The target is a DUF6514 family protein from Cellulosilyticum.

Target sequence: MTIEKVLVGKNDLPLGTVNYYMIKKLGYYGEDFYGVEVAESSSDQMTSHIEYFSENAAEANELVTALYKNSVSGVHLQEVIDELIH

Starting antibody Fv, numbered sequentially along each chain: VH: EVKLLESGPGLVAPSESLSITCTISGFSLTANSVSWIRQPPGKGLEWLGVIFLVGNTKFNSLFKSRLSITRDNSKSQVFLEMDSLQTDDTAMYYCAKEDEDSLPLYWGQGTSVTVSS VL: EIVMTQSPKFMSTSIGDRVNITCKATQNVDDYVTWYQQKPGQSPQALIFLASNRHTGVPARFTGSGSGTDFTLTINNVKSEDLADYFCLQHKTLPLTFGSGTKLEIK

Co-folded model of the target and the binder:
């Protein structure tokens, strides 16, 4: 499957950065699945949290933008997405 | 360890609705698809539909007007609803986790549903 | 909808025999065929995926072959634990469709 990835926003902090990407993958039957990657990096660590949640690019962009603007951490990503989409 | 467990009503009267709950563990519903398959007594397997990782669904056209598949990610549950049951809907009903090739790979033990007056 | 025509419907065999079970698809499915084993009282379990690849833990006496429309599951040196129903599945296109099944009995 091909993954597409577009930076939506970035929070630069004294000890590291948090990048918010809108991502896309193809489903087995050619579906477009959109999601978010929250990539948290520091001087000696890099973590990534990925959740796919929509077939709609505009809906995904709005949600990823909201995650970025509210500085949602990767460890809370699934819970926050479930609440926002639900 | 991947597990799925179906829970259903056992006996349903004709023309009534069926509701089956699939409770899963060992995988995430937001990262994996779940299919529903049934097996009438002494017969082969019939694919009913799938819910994909983003929550969209596809149904077998033979059942499409009667089926609904939904989920509750926080409870790790997938729900099958089927309307207007008739006696030929009597079957063992399974939920299954699909792999990346849309192959039903890990199956529940199934729940028996009998449609009878 | 792609119909999977499976044969035979029933087979009675002896320990040590070789068994062939076939599935024919009404359209090209490339190699997107899986063979399942369903032992009495159990749910189906995958044996062979992508026409010829054994699933983890499946004995080498189970082999799959074919591509396109014609597929064969071969069981060499049949053992008593092979008593089961066997089903093919195509998963190239929705809806997923299964063969009607083969009941294998051991004499």
């Amino acid at each position: 499957m091909t993954i597409e990835k577009v930076l939506v926003g970035k929070n630069d902090l004294p000890l590291g950065t948090v990048n918010y990407y809108m991502i896309k993958k193809l489903g087995y039957y050619g579906e477009d699945f959109y999601g978010v990657e929250v990539a948290e990096s520091s001087s000696d660590q890099m973590t990534s949290h990925i959740e796919y949640f929509s077939e709609n690019a505009a809906e995904a962009n709005e949600l990823v933008t909201a995650l970025y603007k509210n500085s949602v951490s990767g460890v809370h990503l699934q819970e926050v997405i479930d609440e926002l989409i639900h | 360890e991947v597990k799925l467990l179906e829970s259903g009503p056992g006996l349903v009267a004709p023309s009534e609705s069926l509701s089956i709950t699939c409770t899963i563990s060992g995988f995430s519903l937001t990262a994996n698809s779940v299919s529903w398959i049934r097996q009438p007594p002494g017969k082969g397997l019939e694919w009913l539909g799938v819910i994909f990782l983003v929550g969209n669904t596809k149904f077998n056209s033979l059942f499409k007007s009667r089926l609904s598949i939904t989920r509750d990610n926080s409870k790790s549950q997938v729900f099958l609803e089927m309307d207007s049951l008739q006696t030929d809907d009597t079957a063992m009903y399974y939920c299954a986790k699909e792999d990346e090739d849309s192959l039903p790979l890990y199956w529940g033990q199934g729940t028996s549903v009998t449609v009878s007056s | 909808e792609i119909v999977m025509t499976q044969s035979p419907k029933f087979m009675s065999t002896s320990i040590g025999d070789r068994v062939n079970i076939t599935c024919k698809a009404t359209q090209n499915v490339d190699d997107y065929v899986t063979w399942y084993q369903q032992k009495p009282g159990q749910s189906p379990q995958a044996l062979i995926f992508l026409a010829s690849n054994r699933h983890t833990g499946v004995p080498a006496r189970f082999t799959g072959s074919g591509s396109g429309t014609d597929f064969t599951l071969t069981i060499n040196n049949v053992k008593s634990e092979d008593l089961a129903d066997y089903f093919c599945l195509q998963h190239k296109t929705l809806p997923l469709t299964f063969g009607s099944g083969t009941k294998l009995e051991i004499k």

All structures and binding effects described here are computed predictions, untested by experiment.

The first variant carries heavy-chain Val54Tyr, replacing a CDR-H2 valine that nestles against target Phe33, Tyr52, Phe53 and Ser54. Introducing it sharply decreases predicted affinity, so the starting design remains the parent. No reliable bound arrangement emerges, perhaps because the ring is too large for the space valine fills.

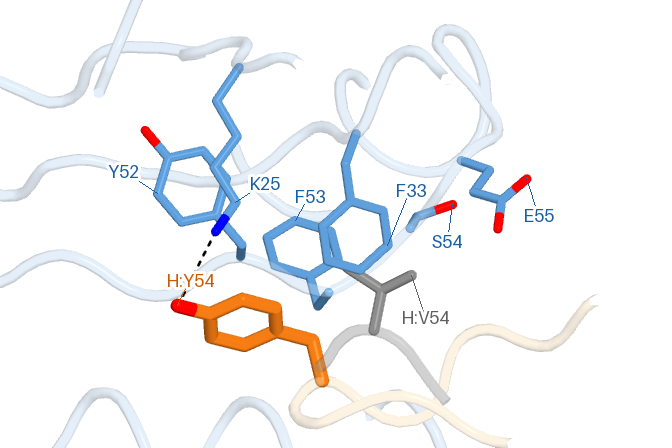
Heavy-chain Val54Tyr, with the old side chain in gray, the new in orange, and target residues including Phe33, Tyr52 and Phe53 in blue. Each close-up shows one of several predicted models, with close polar atoms joined by dashes; some don't hold up in repeat predictions, and the text doesn't count them.

Heavy-chain Thr30Asn changes a CDR-H1 residue that hydrogen-bonds to target Glu51. My read of the prediction is a probable gain in affinity, and this variant becomes the parent. Asparagine lies against target Gln78 and hydrogen-bonds to it and Asp82, suggesting that the amide reaches helical partners that threonine misses.

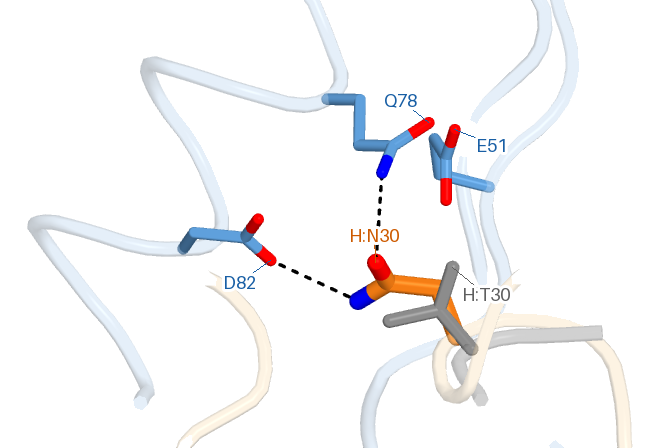
Heavy-chain Thr30Asn with target Glu51, Gln78 and Asp82.

The next variant pairs heavy-chain Asn30Arg, at that Gln78 and Asp82 contact, with heavy-chain Ser102Asp in CDR-H3, where serine touches target Tyr28 and hydrogen-bonds to Tyr29. The pair is predicted to be unfavorable and is dropped. Arginine forms a salt bridge with target Asp82, but the new aspartate sits near target Glu31. Charge repulsion may be the cost, though the two edits cannot be judged separately.

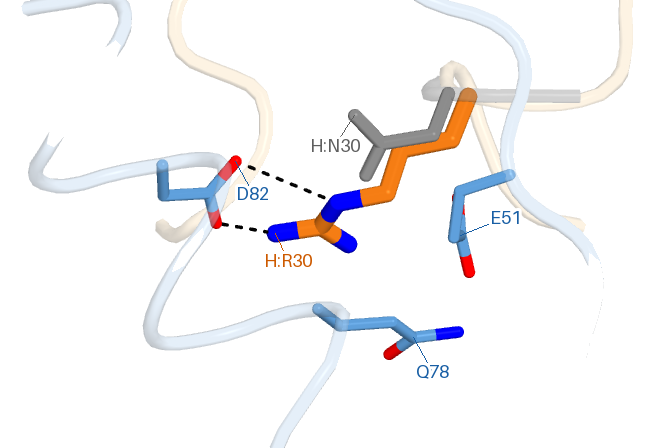
Heavy-chain Asn30Arg with target Glu51, Gln78 and Asp82.

Heavy-chain Val54Leu lengthens the side chain beside target Phe33 and Tyr52 through Ser54. Once it is introduced, the antibody is expected to bind far more weakly, so valine stays. The complex cannot be modeled with confidence, hinting that hydrophobic character is not enough without a matching shape.

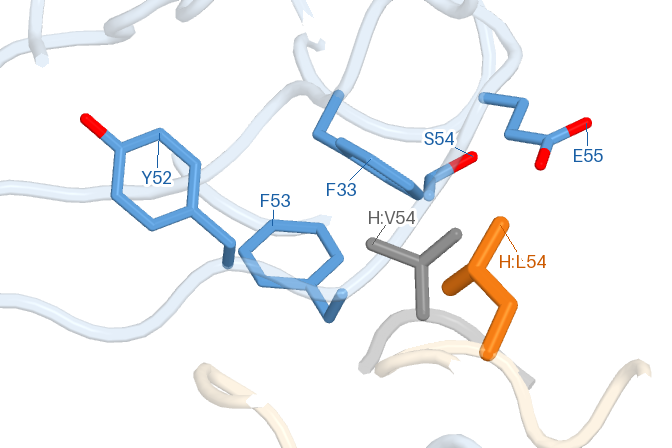
Heavy-chain Val54Leu with target Phe33, Tyr52, Phe53 and Ser54.

Light-chain Tyr32Trp enlarges a CDR-L1 ring that rests on target Tyr28. Judged against the parent, the effect is a large reduction in predicted binding. Tryptophan still meets Tyr28, while light-chain His91 gains a backbone hydrogen bond to target Tyr29 and heavy-chain Leu53 loses touch with target Lys25. These shifts do not readily explain so large a loss.

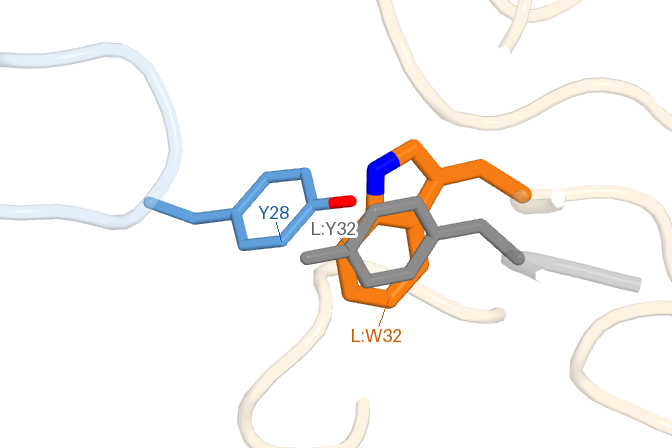
Light-chain Tyr32Trp with target Tyr28.

Heavy-chain Asn30Gln extends the amide that bonds to target Gln78 and Asp82. With this edit present, the binder's hold is predicted to loosen. Glutamine keeps the Asp82 bond but only leans on Gln78, so the extra methylene may misplace the amide.

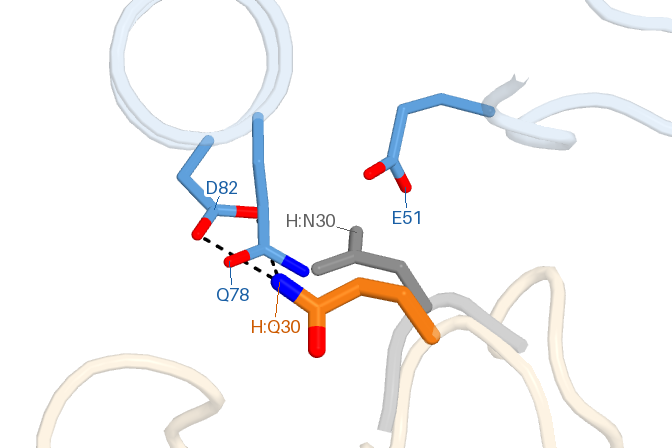
Heavy-chain Asn30Gln with target Glu51, Gln78 and Asp82.

Heavy-chain Leu53Ser replaces a CDR-H2 leucine lying across target Lys25, Phe33 and Tyr52. Introducing it greatly decreases computed affinity, and leucine is retained. The binder finds no convincing placement, plausibly because a small polar side chain cannot cover this largely aromatic patch.

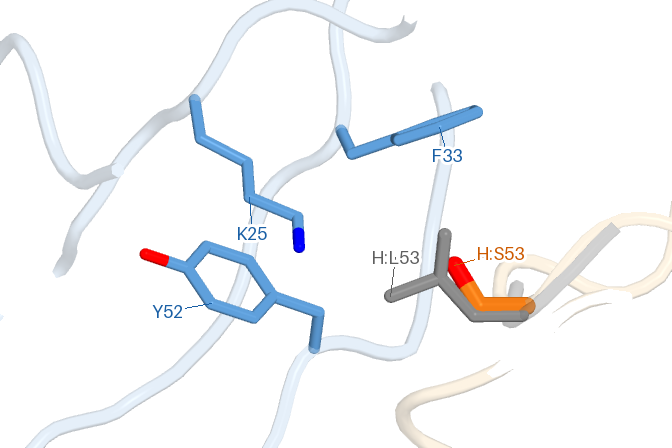
Heavy-chain Leu53Ser, laid onto the parent's pose, with target Lys25, Phe33 and Tyr52.

Heavy-chain Asn56Gly removes a CDR-H2 side chain that touches and hydrogen-bonds to target Glu55. I read the prediction as probably no real difference, and the parent stays. Glycine scarcely reaches Glu55, while heavy-chain Val54 picks up that contact and heavy-chain Leu53 loses target Tyr52. The asparagine seems to contribute little overall.

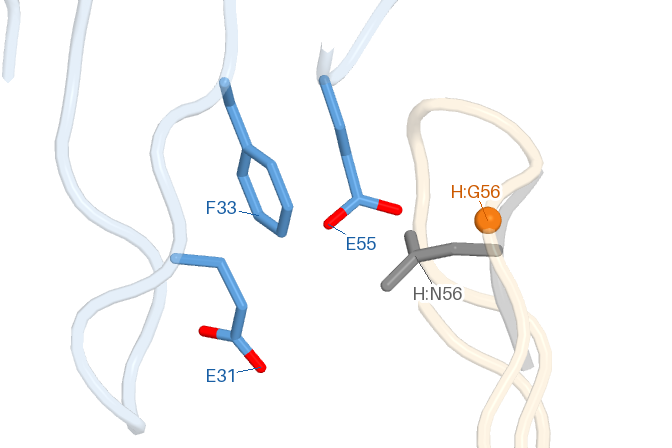
Heavy-chain Asn56Gly with target Glu31, Phe33 and Glu55.

Light-chain Thr93Met alters a CDR-L3 residue that only grazes target Tyr29. The predicted verdict is no appreciable effect, so the edit is not kept. Methionine is just as peripheral, which probably explains the indifference, although heavy-chain Leu53 loses its contact with target Lys25.

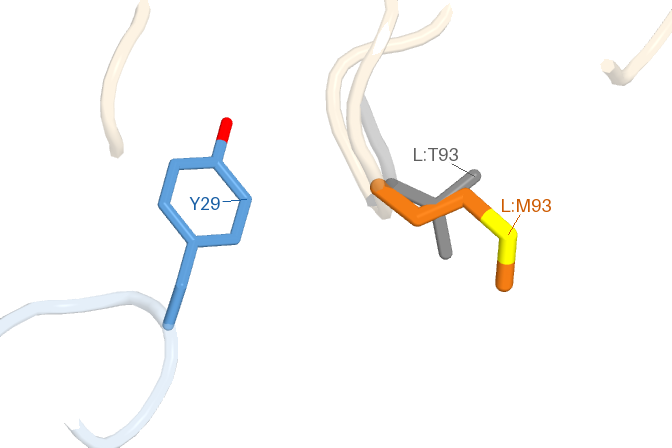
Light-chain Thr93Met with target Tyr29.

Heavy-chain Asn56Ser swaps the amide bonded to target Glu55 for a hydroxyl. Once it is introduced, the antibody becomes a much tighter predicted binder and the new parent. Serine preserves both the contact and the hydrogen bond, while heavy-chain Phe52 leaves target Tyr29. A shorter side chain may make the bond with less strain, though the contacts alone do not account for the size of the gain.

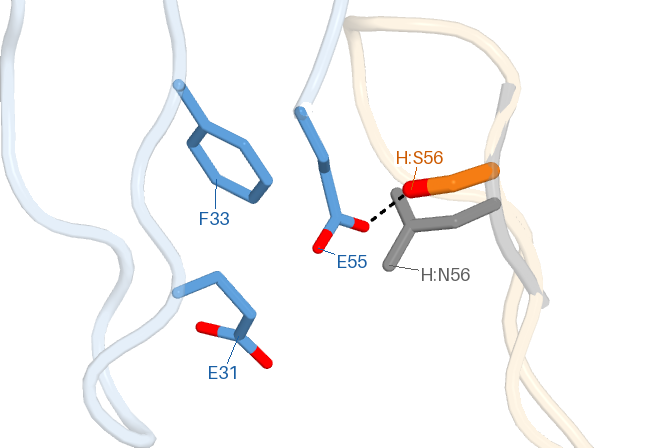
Heavy-chain Asn56Ser with target Glu31, Phe33 and Glu55.

Light-chain Tyr32Arg and His91Ser come together. The tyrosine rests on target Tyr28, while the CDR-L3 histidine hydrogen-bonds to that residue and makes backbone bonds with both it and target Tyr29. Against the parent, the computed effect is an improvement, and both edits carry forward. Arginine lies against Tyr28, serine keeps the backbone bond to Tyr29, and heavy-chain Asp101 and Ser102 no longer press on Tyr28. Arginine can pair well with aromatic rings, but neither edit can be credited alone.

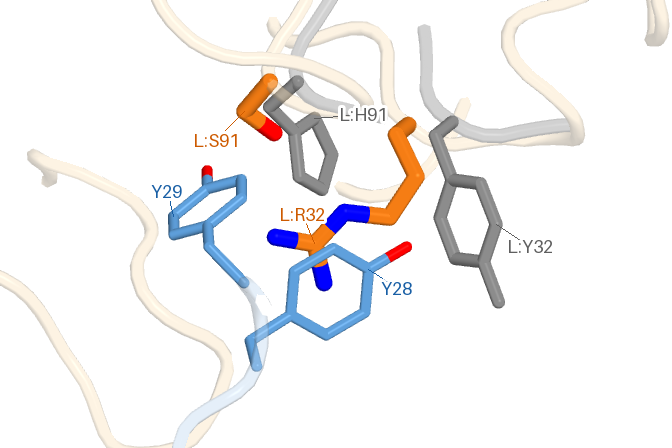
Light-chain Tyr32Arg and His91Ser with target Tyr28 and Tyr29.

Light-chain Arg32Trp replaces the new arginine beside target Tyr28. With tryptophan present, the modeled hold loosens, so arginine stays. The Tyr28 contact persists, and heavy-chain Ser102 even regains its own. Tryptophan now trails both tyrosine and arginine here, perhaps because its broad, rigid ring fits awkwardly.

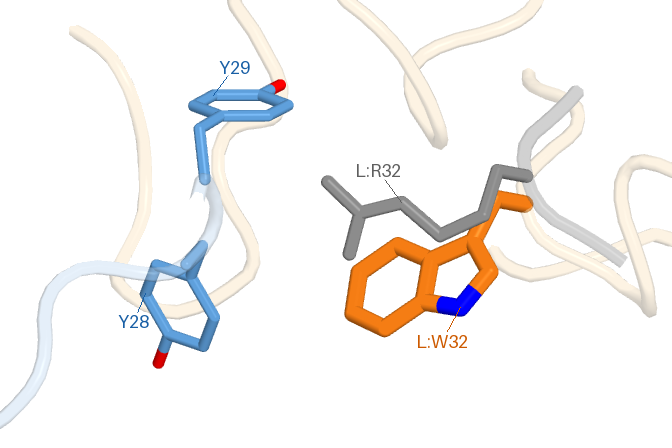
Light-chain Arg32Trp with target Tyr28 and Tyr29.

Heavy-chain Ser102Asn changes a residue that now only brushes target Tyr28 and Tyr29. Introducing it leaves predicted affinity essentially unchanged, and the parent stands. Both the asparagine and heavy-chain Phe52 settle against target Tyr29, and light-chain Arg32 gains a hydrogen bond to target Tyr28. Added contacts evidently need not bring a net benefit.

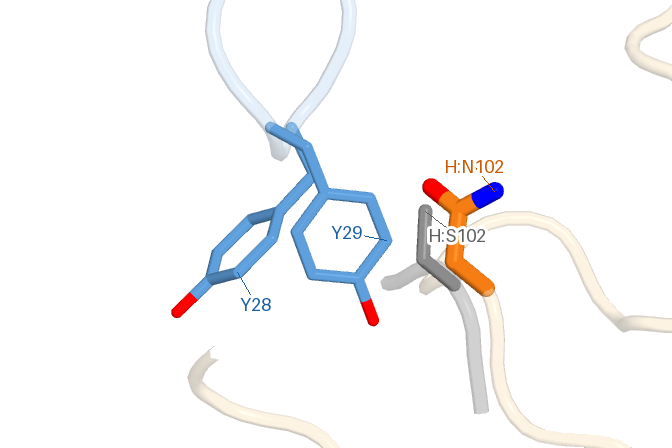
Heavy-chain Ser102Asn with target Tyr28 and Tyr29.

Heavy-chain Ser56Tyr puts a ring where serine hydrogen-bonds to target Glu55. My read of the model is a probable large loss in affinity, so serine is kept. Tyrosine touches Glu55 without bonding to it, and heavy-chain Asn30 loses its hydrogen bond to target Gln78. The ring likely carries its hydroxyl too far out and may nudge the binder aside.

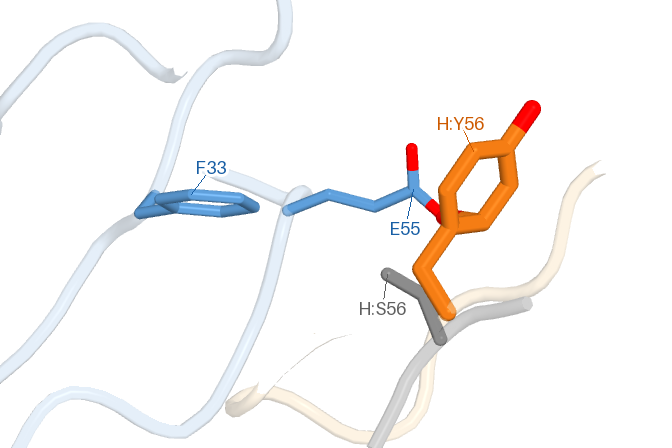
Heavy-chain Ser56Tyr with target Phe33 and Glu55.

Heavy-chain Asn30Trp replaces an asparagine that, in the current parent, hydrogen-bonds to target Glu51 and Gln78. The prediction is favorable, and this variant becomes the parent. Tryptophan spreads over target Glu51, Gln78, Ile81 and Asp82 while keeping the Gln78 bond. It probably benefits from covering more surface while retaining a bond that glutamine and arginine both lack.

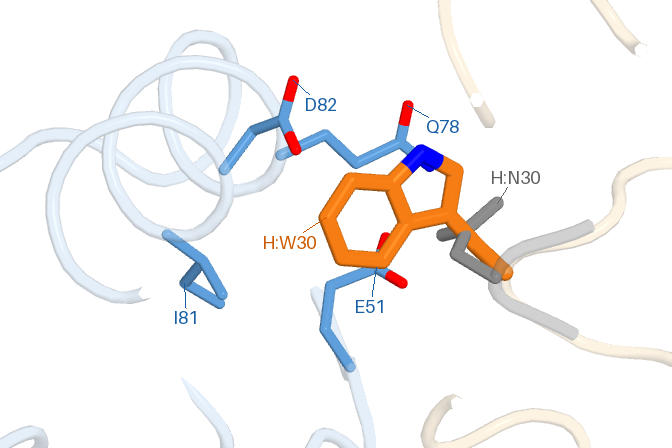
Heavy-chain Asn30Trp with target Glu51, Gln78, Ile81 and Asp82.

Heavy-chain Val54Gln brings an amide to valine's place among target Phe33, Tyr52, Phe53 and Ser54. With it, the antibody becomes a far weaker predicted binder, and the edit is dropped. Glutamine lies against target Glu31, Phe33 and Glu55 instead. Heavy-chain Phe52 and Leu53 lose target Phe33 and Lys25, respectively, and heavy-chain Ser56 loses its bond to target Glu55. The longer, polar side chain appears to unseat the loop.

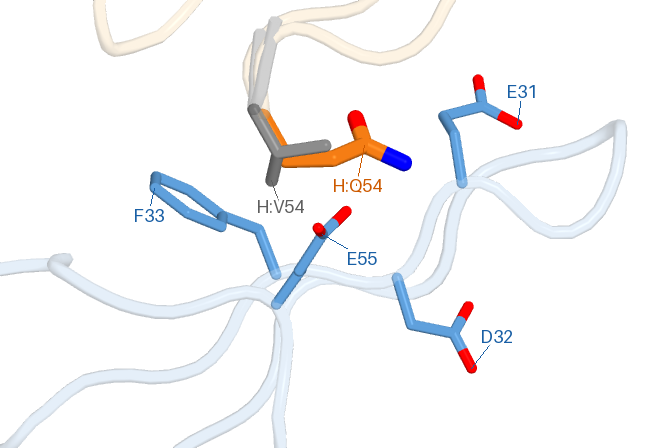
Heavy-chain Val54Gln, with the parent laid onto the new pose, near target Glu31, Phe33 and Glu55.

Heavy-chain Phe52Glu replaces a CDR-H2 ring that sits against target Glu31 and Phe33. Relative to the parent, the effect is a steep reduction in computed binding. Glutamate still touches Phe33 but brings its charge close to Glu31, and heavy-chain Leu53 slips off target Lys25. Repulsion and the missing ring probably both contribute.

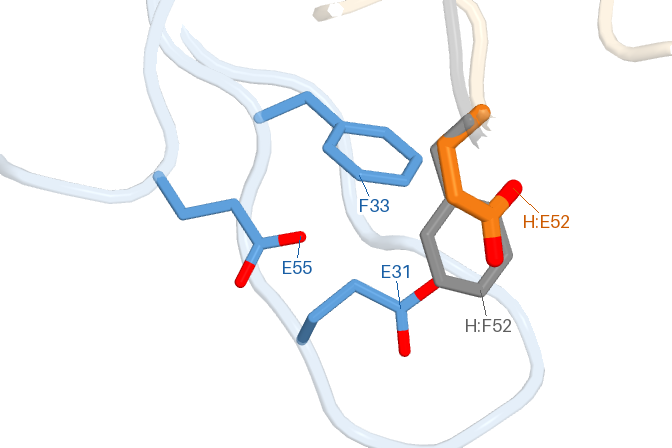
Heavy-chain Phe52Glu with target Glu31, Phe33 and Glu55.

The best design carries heavy-chain Thr30Trp and Asn56Ser with light-chain Tyr32Arg and His91Ser. It is predicted to bind far better than the starting design, and its interface is modeled with confidence.

Final sequence: VH: EVKLLESGPGLVAPSESLSITCTISGFSLWANSVSWIRQPPGKGLEWLGVIFLVGSTKFNSLFKSRLSITRDNSKSQVFLEMDSLQTDDTAMYYCAKEDEDSLPLYWGQGTSVTVSS VL: EIVMTQSPKFMSTSIGDRVNITCKATQNVDDRVTWYQQKPGQSPQALIFLASNRHTGVPARFTGSGSGTDFTLTINNVKSEDLADYFCLQSKTLPLTFGSGTKLEIK

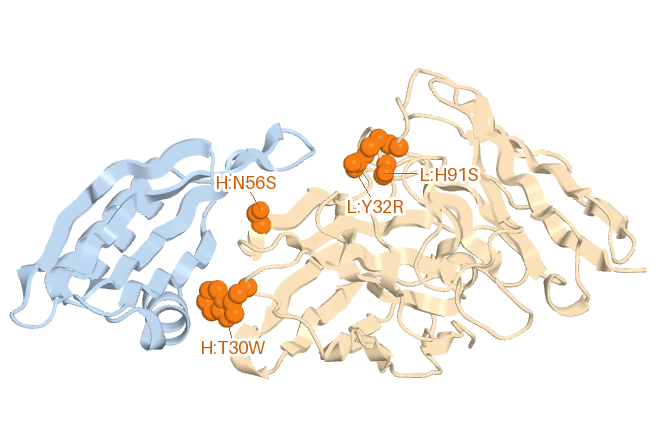
The final complex, with the target in pale blue, the binder in pale orange and side chains that differ from the start as orange spheres.

The predictions favor a hydrophobic CDR-H2 core around target Phe33: an aromatic ring at heavy-chain 52, leucine at 53 and a compact valine at 54, where every larger replacement tried fares badly. Beside this core, they favor a small hydrogen-bond donor, serine, at heavy-chain 56 facing target Glu55. At heavy-chain 30 they favor tryptophan, which covers the target helix and bonds to its Gln78.

At the target's Tyr28 and Tyr29 loop, the preferred combination is light-chain Arg32 with Ser91, alongside the unedited light-chain Leu94 resting on Tyr29. Light-chain 93 and heavy-chain 102 show little response to the single edits tried. The models argue against tryptophan at light-chain 32, a bulky ring at heavy-chain 56, polar replacements at heavy-chain 53 and 54, and negative charge near target Glu31.